The starting design is a nanobody of 117 residues that sits against a RelE family toxin of a type II toxin-antitoxin system from an unclassified Thioalkalivibrio. All structures and effects on binding described here are computed estimates, and none has been measured.

Target sequence: MDARDGAFVMLPVGKPFSTLFFVYRLNYKKSALKCLARMPRGERQRVTGALSRLARDPDEPALDVRPLQGREGYRLRIGRWRVLFRRQDDDLIILVLDAGARGGIYK

Starting nanobody: QVQLQESGGGLVQPGGSLRLSCAASGSISKIIAMGWYRQAPGKQRELVAAINSRGIIIYADSVKGRFTISRDNAKNTVYLQMNSLKPEDTAVYYCTATKPPTRETYWGQGTQVTVSS

Predicted structure:
């Protein structure tokens, strides 16, 4: 029925510090930044919005995240775009390794 | 899975200091936060301080400036330095650790801190 005490930190009324306290920092490799810069603006906004959701909770069920085959890391799918990333839970860091359109990035 | 062992509690006069320690053992990989809660008799459990794996710290307003949390990441140990203790700090202090994906929280057995004149 409910989430246990484990997912929540009791905080002052009006602002749940738990959403800020567990947010991952996004660190981008240059190749990922270059791909983002080349995306059409509307698609870039959708991709960066999904990355913001990923940073807030990389385990959110609604995000289309799958482990990579044969290599360390994960991919996040946003429409025709894929973002490759690793998560460093011990540092609350998501390292964004690369981004690209379907078929051109998994290598 | 995660076992938390607190130490350092005791009896102290108002204005005194104590240092609590909490060592995590067991399945300790991927701990994303550790912290301290306290519960006084007849009161609800409340956050005292927490530190995440990136070093971001939160404190309850009632302890800011008096308590300091720190963490030794290599040993998965968290400390709570409690200075200028007041009778209202009297409580059982619980160590916590939080892991993904469910962000489940593990709890220690607690250590008593009593501040009495």
């Amino acid at each position: 029925m409910d989430a246990r005490d484990g997912a929540f930190v009791m905080l002052p009324v009006g602002k749940p510090f738990s959403t800020l306290f567990f947010v991952y920092r996004l660190n981008y490799k240059k190749s990922a930044l270059k791909c983002l810069a080349r995306m059409p603006r509307g698609e870039r906004q959708r991709v960066t919005g999904a990355l913001s959701r990923l940073a807030r909770d990389p385990d959110e069920p609604a995000l289309d995240v799958r482990p990579l085959q044969g290599r360390e890391g994960y991919r996040l799918r946003i429409g025709r775009w894929r973002v490759l990333f690793r998560r460093q839970d011990d540092d609350l860091i998501i390292l964004v390794l690369d981004a690209g359109a379907r078929g051109g990035i998994y290598k | 899975q995660v076992q938390l062992q607190e130490s350092g509690g005791g009896l102290v006069q108002p204005g005194g200091s104590l240092r609590l320690s909490c060592a995590a053992s067991g399945s300790i990989s991927k701990i994303i936060a550790m912290g301290w809660y306290r519960q006084a008799p007849g009161k609800q459990r409340e956050l005292v301080a927490a530190i995440n794996s990136r070093g971001i710290i939160i404190y309850a307003d009632s302890v800011k400036g008096r308590f300091t949390i720190s963490r030794d990441n290599a040993k998965n140990t968290v400390y709570l330095q409690m200075n200028s203790l007041k009778p209202e700090d009297t409580a059982v202090y619980y160590c916590t650790a939080t892991k993904p994906p469910t962000r489940e929280t593990y709890w220690g057995q607690g250590t008593q801190v009593t501040v009495s004149s």

Numbering is sequential along each chain, with no antibody scheme applied. The binder's Ala33, Ala50, Asn52 and Ile58 gather around target Phe21, while its Ile32, Ala33, Thr98 and Arg103 meet target Phe22. Binder Lys30, Ile32 and residues 52 to 54 lie along the target's Asp89 to Leu92 turn, and CDR3 reaches target Arg56 and Asp59.

The first trial, p.Ser53Tyr, is predicted to make the nanobody a much poorer binder than the starting design. Ser53, in CDR2, hydrogen bonds to the backbone of target Asp89, Asp90 and Leu92. With tyrosine, no reliable binding pose emerges, suggesting that the turn has no room for a ring.

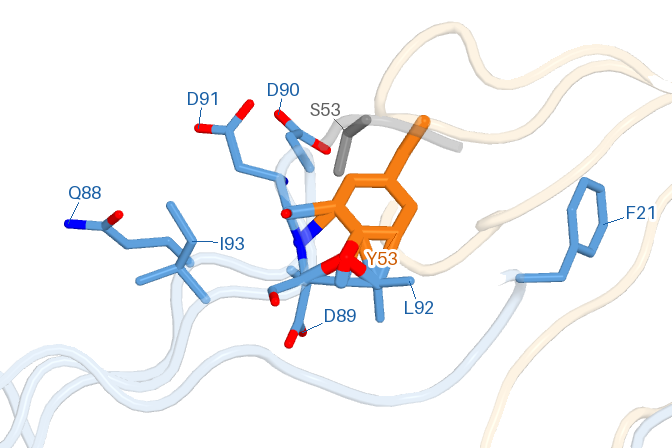
The p.Ser53Tyr site beside target Asp89 to Leu92, with the old side chain gray, the new one orange and target residues blue. Throughout, dashed lines are the polar contacts of just the one model drawn; the description keeps to bonds found in a majority of the models.

Under p.Arg54Tyr+p.Ile56Val, interaction with the target is expected to be strongly disfavoured. In CDR2, Arg54 hydrogen bonds to the backbone of target Val23 and rests against Arg25, Asp91 and Leu92, while Ile56 only grazes Phe21. The variant cannot be placed with confidence. Losing the arginine's reach is a plausible cause, despite its like charge with Arg25, but the two mutations are not separated.

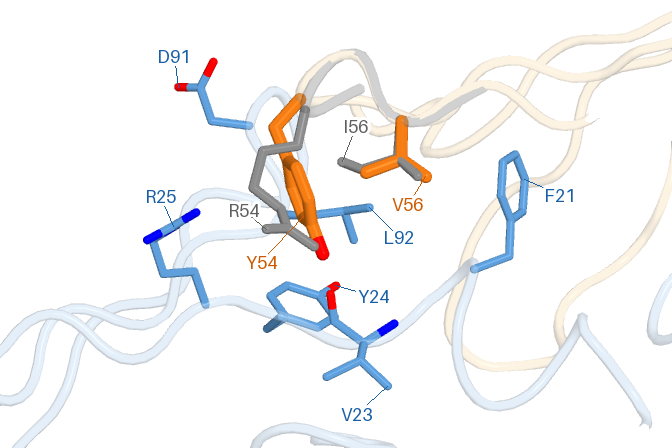
The p.Arg54Tyr+p.Ile56Val variant laid onto the earlier pose, near target Phe21, Val23, Arg25, Asp91 and Leu92.

With p.Lys30Gly+p.Glu104Leu, predicted affinity increases, and this variant becomes the running best. In CDR1, Gly30 gives up the lysine's contact with target Asp89 but keeps the backbone hydrogen bond to Asp90. Position 104, in CDR3, has no lasting target contact in either form, and binder Ala33 leaves target Phe22. These contacts do not explain the gain, and neither mutation can be credited alone.

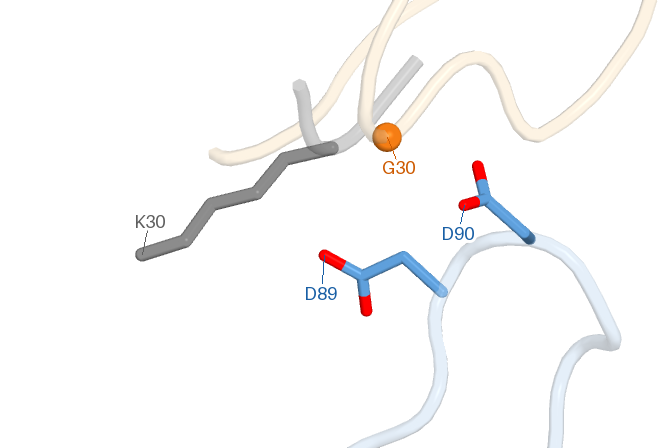
The p.Lys30Gly site with target Asp89 and Asp90.

When p.Ile56Tyr is applied, modelled binding persists about unchanged, so the running best stands. Where isoleucine brushes target Phe21, the larger tyrosine lies against both Leu20 and Phe21. This edge of the interface seems to accept an aromatic ring without rewarding it.

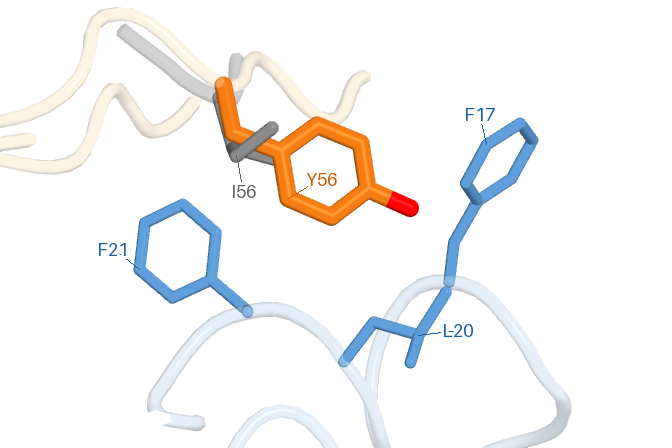
The p.Ile56Tyr site with target Phe17, Leu20 and Phe21.

Relative to the running best, p.Leu104Arg gives a roughly equivalent predicted binder and is not retained. Neither side chain engages the target steadily, which may be why a hydrophobic and a charged residue serve equally. Elsewhere, binder Arg54 gains a hydrogen bond to the backbone of target Leu92, to no evident benefit.

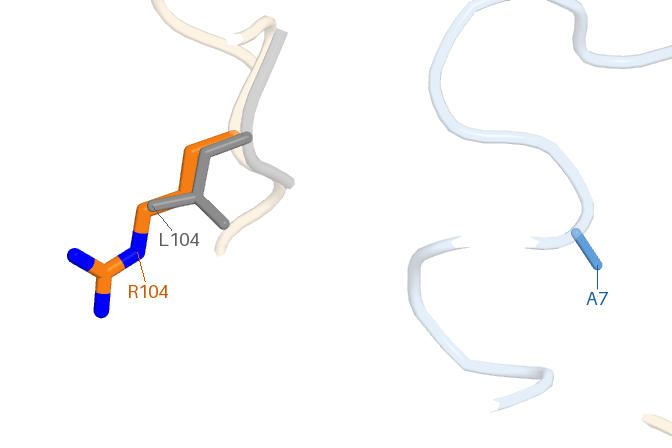
The p.Leu104Arg site with target Ala7.

Under p.Thr102Asn, the computed interaction is favoured, and the mutation joins the running best. Thr102, in CDR3, skims target Val9, whereas asparagine makes no stable contact and the pose shifts. No new bond at this position explains the gain; the more polar residue may let the loop settle differently.

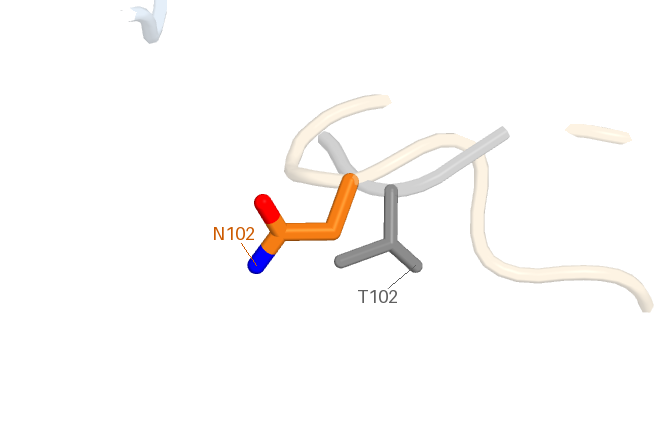
The p.Thr102Asn site, with no target residue near enough to be drawn.

The predicted affinity of the p.Ser53Tyr+p.Tyr59Lys variant falls steeply, and no credible pose is found. In the running best, Ser53 retains its hydrogen bonds and nestles against target Asp90 and Asp91, while Tyr59, also in CDR2, makes no consistent contact. Tyrosine at 53 has already had this effect alone, so it is the likely cause.

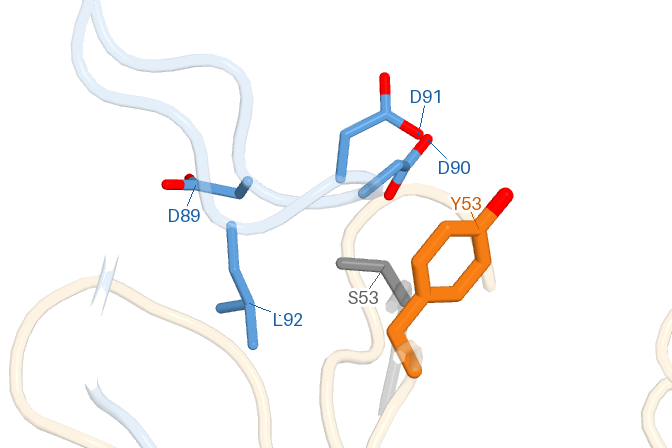
The p.Ser53Tyr site with target Asp89, Asp90, Asp91 and Leu92.

When p.Ile28Thr+p.Ser53Glu is applied, binding should weaken greatly. Ile28, in CDR1, has no regular contact to lose, but glutamate at 53 would bring extra length and negative charge to a turn of three target aspartates. The pose becomes indeterminate. Crowding and repulsion are reasonable explanations, although a contribution from Thr28 cannot be excluded.

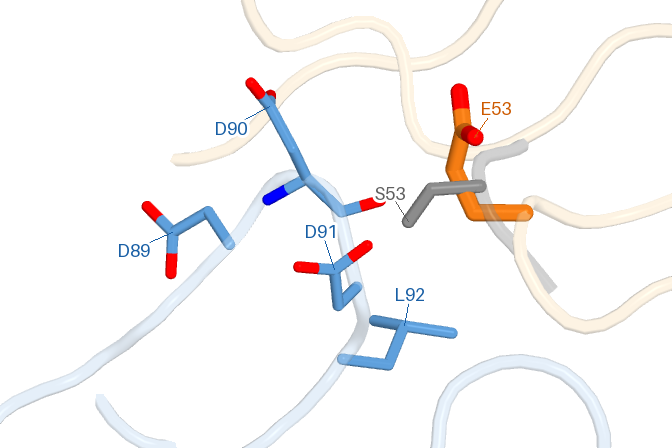
The p.Ser53Glu site with target Asp89 to Leu92.

The mutation p.Thr98Lys yields a far poorer predicted binder than the running best. Thr98, at the base of CDR3, presses against target Phe22, and with lysine the complex has no dependable pose. A long, charged chain probably fits badly where a compact one meets the ring.

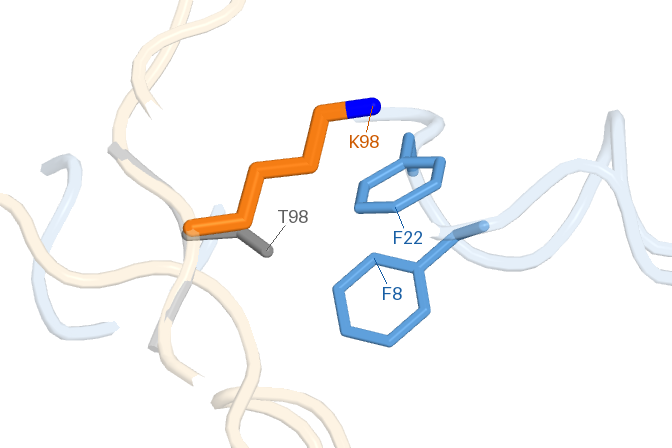
The p.Thr98Lys variant laid onto the earlier pose, near target Phe8 and Phe22.

Under p.Pro100Gly, the modelled interaction is heavily disfavoured. In the running best, Pro100 of CDR3 leans on target Asp89, a contact that glycine cannot sustain. Binder Ser53 also loses its hydrogen bond to the Asp89 backbone, although Ala33 regains target Phe22. Proline may supply both a contact surface and the stiffness that holds the loop in place.

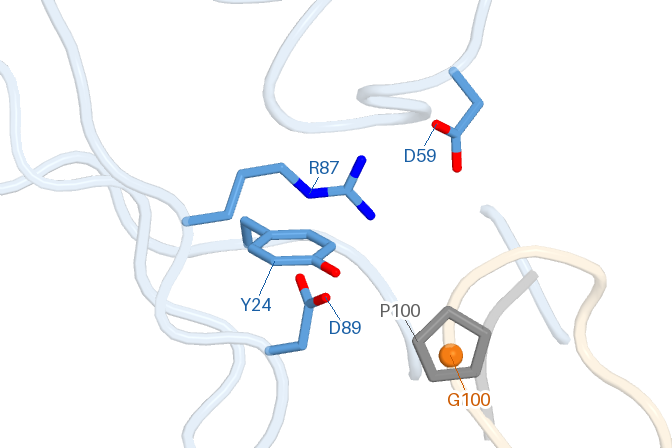
The p.Pro100Gly site with target Tyr24, Asp59, Arg87 and Asp89.

For p.Thr98Ser, computed affinity decreases sharply. Serine keeps the hydroxyl but lacks threonine's methyl group; the contact with target Phe22 lapses and the pose moves. Together with the lysine result, this suggests a close requirement for threonine's size and branched shape.

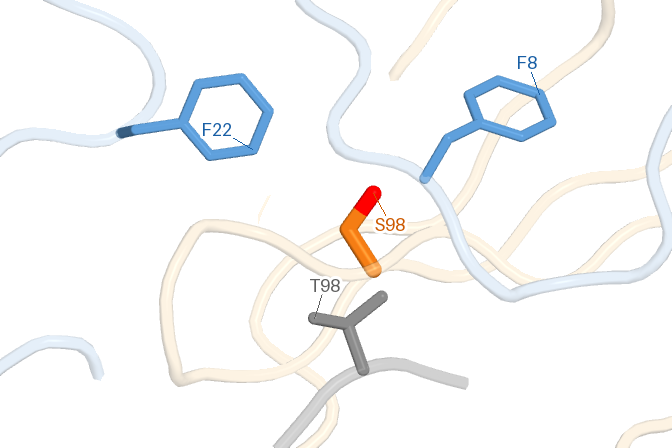
The p.Thr98Ser site with target Phe8 and Phe22.

With p.Pro101Gly, binding is expected to weaken markedly. Pro101 sits against target Asp59, and glycine replaces that packing with a backbone hydrogen bond to the same residue. However, the pose changes and binder Arg103 loses its hydrogen bond to the backbone of target Arg56. The new bond apparently cannot make up for a looser CDR3.

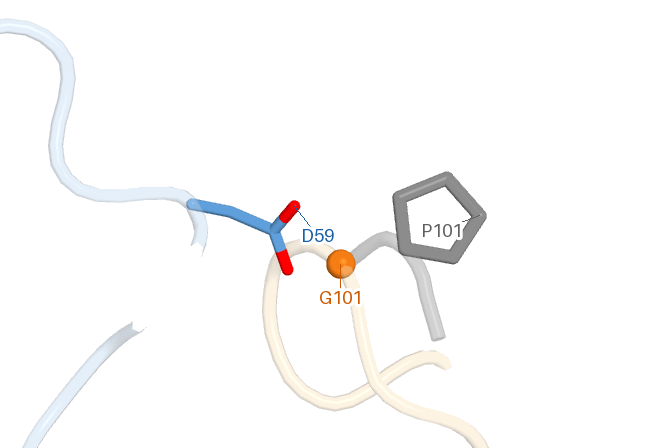
The p.Pro101Gly site with target Asp59.

Relative to the running best, p.Ser53Ile is predicted to make a much worse binder. Isoleucine contacts target Asp91 and Leu92 but forms none of serine's hydrogen bonds, and the nanobody shifts. Binder Ile32 loses target Asp89, Asn52 loses Leu92, and Arg54 trades packing on Asp91 for a hydrogen bond to its backbone. Binder Ala33 and Ile56 gain contact with Phe22 and Phe21, respectively, yet the branched side chain seems to push its neighbours off the turn.

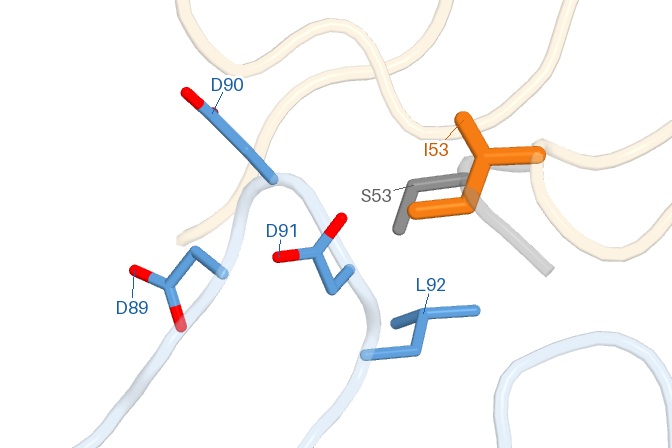
The p.Ser53Ile site with target Asp89 to Leu92.

Under p.Arg103Lys, the predicted interaction is largely unaffected, and arginine stays. Lysine preserves this CDR3 position's packing against target Phe22 but not its hydrogen bond to the Arg56 backbone. That bond therefore appears dispensable, while either long aliphatic stem can cover the ring.

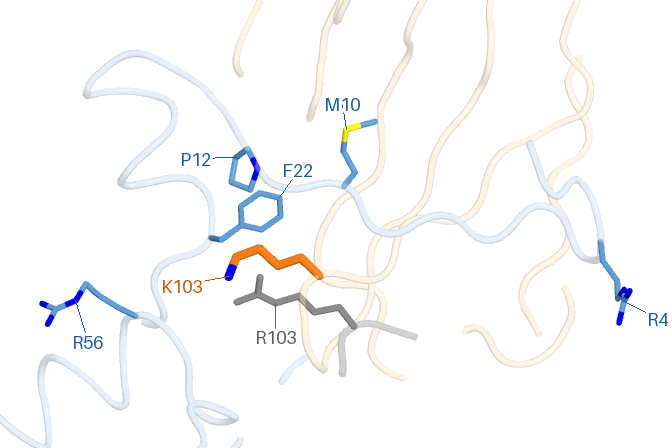
The p.Arg103Lys site with target Phe22 and Arg56 among its neighbours.

The p.Asn52Asp variant suffers a large decrease in expected affinity. Asn52 hydrogen bonds to the backbone of target Phe21 and fits against Phe21 and Leu92; with aspartate, no convincing pose remains. The shapes are nearly identical, so the likely fault is replacing a hydrogen bond donor with a negative charge in hydrophobic surroundings.

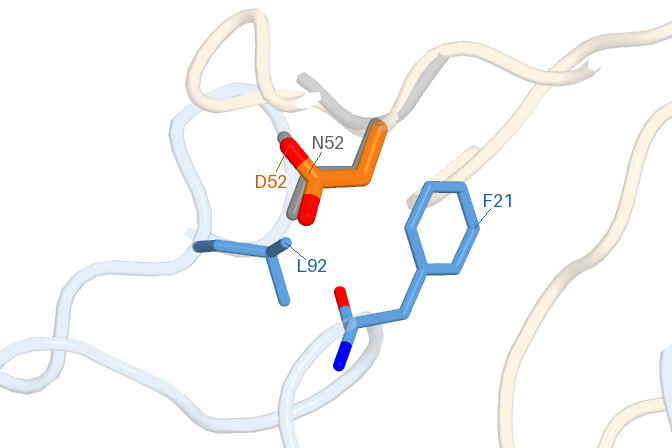
The p.Asn52Asp variant laid onto the earlier pose, near target Phe21 and Leu92.

When p.Ser53Phe is applied, binding should weaken severely. Serine's hydrogen bonds give way to glancing contacts with target Asp90, Asp91 and Leu92, and binder Arg54 comes away from Asp91. As with tyrosine, the ring appears too large for the site.

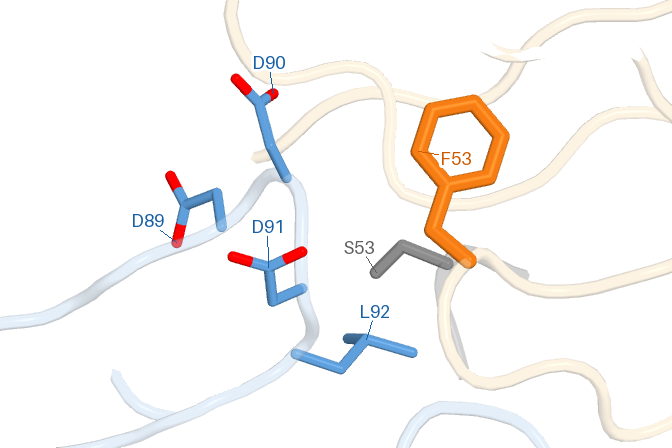
The p.Ser53Phe site with target Asp89 to Leu92.

The mutation p.Ser53Ala makes a better predicted binder than the running best and is retained. Alanine gives up serine's hydrogen bonds to the turn, and its methyl group tucks against target Asp91 and Leu92. Since every larger replacement fares badly, small size seems to matter more here than hydrogen bonding. Alanine may also avoid the cost of stripping water from a hydroxyl.

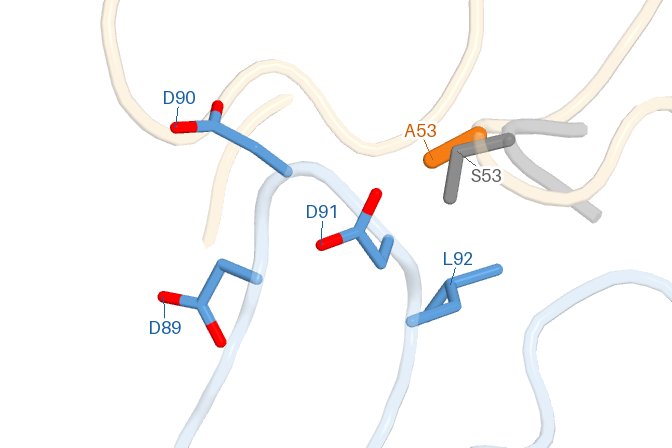
The p.Ser53Ala site with target Asp89 to Leu92.

The best design overall is p.Lys30Gly+p.Ser53Ala+p.Thr102Asn+p.Glu104Leu, which is predicted to bind far better than the starting design, with a confidently modelled interface.

Final nanobody: QVQLQESGGGLVQPGGSLRLSCAASGSISGIIAMGWYRQAPGKQRELVAAINARGIIIYADSVKGRFTISRDNAKNTVYLQMNSLKPEDTAVYYCTATKPPNRLTYWGQGTQVTVSS

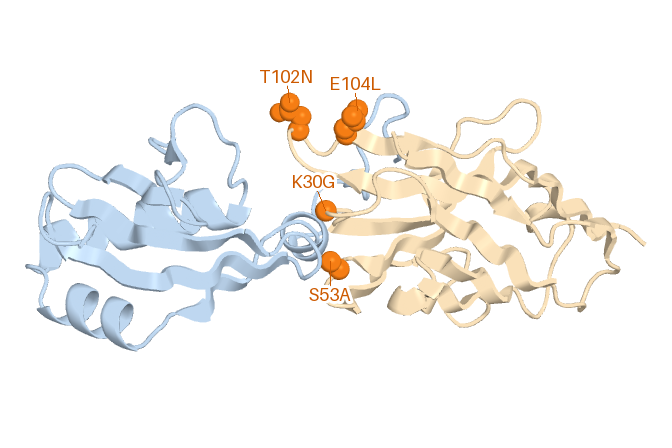
The final complex, with the target pale blue, the binder pale orange and the side chains that differ from the start as orange spheres.

Against this target, the predictions favour a binder that covers Phe21 and Phe22 and fits closely to the Asp89 to Leu92 turn. On the binder, they favour a neutral amide at 52, bonding to the Phe21 backbone, threonine at 98 against Phe22, and a very small residue at 53, preferably alanine. Prolines at 100 and 101 are preferred, presumably to brace CDR3, and 103 takes either arginine or lysine. Arg54, which finally bonds to the backbone of target Val23 and Leu92, seems worth keeping, although it is changed only in combination. Binder Ile32, Ala33, Ala50 and Ile58 complete the hydrophobic contact, and framework Asp61 forms a salt bridge with target Lys15, but none of these is tested.

Binder positions 56 and 104 tolerate some variety, while Asn102 and the pairing of Gly30 with Leu104 help for reasons the contacts leave open. The predictions weigh against bulky or acidic residues at 53, aspartate at 52, lysine or serine at 98, and glycine in place of either CDR3 proline.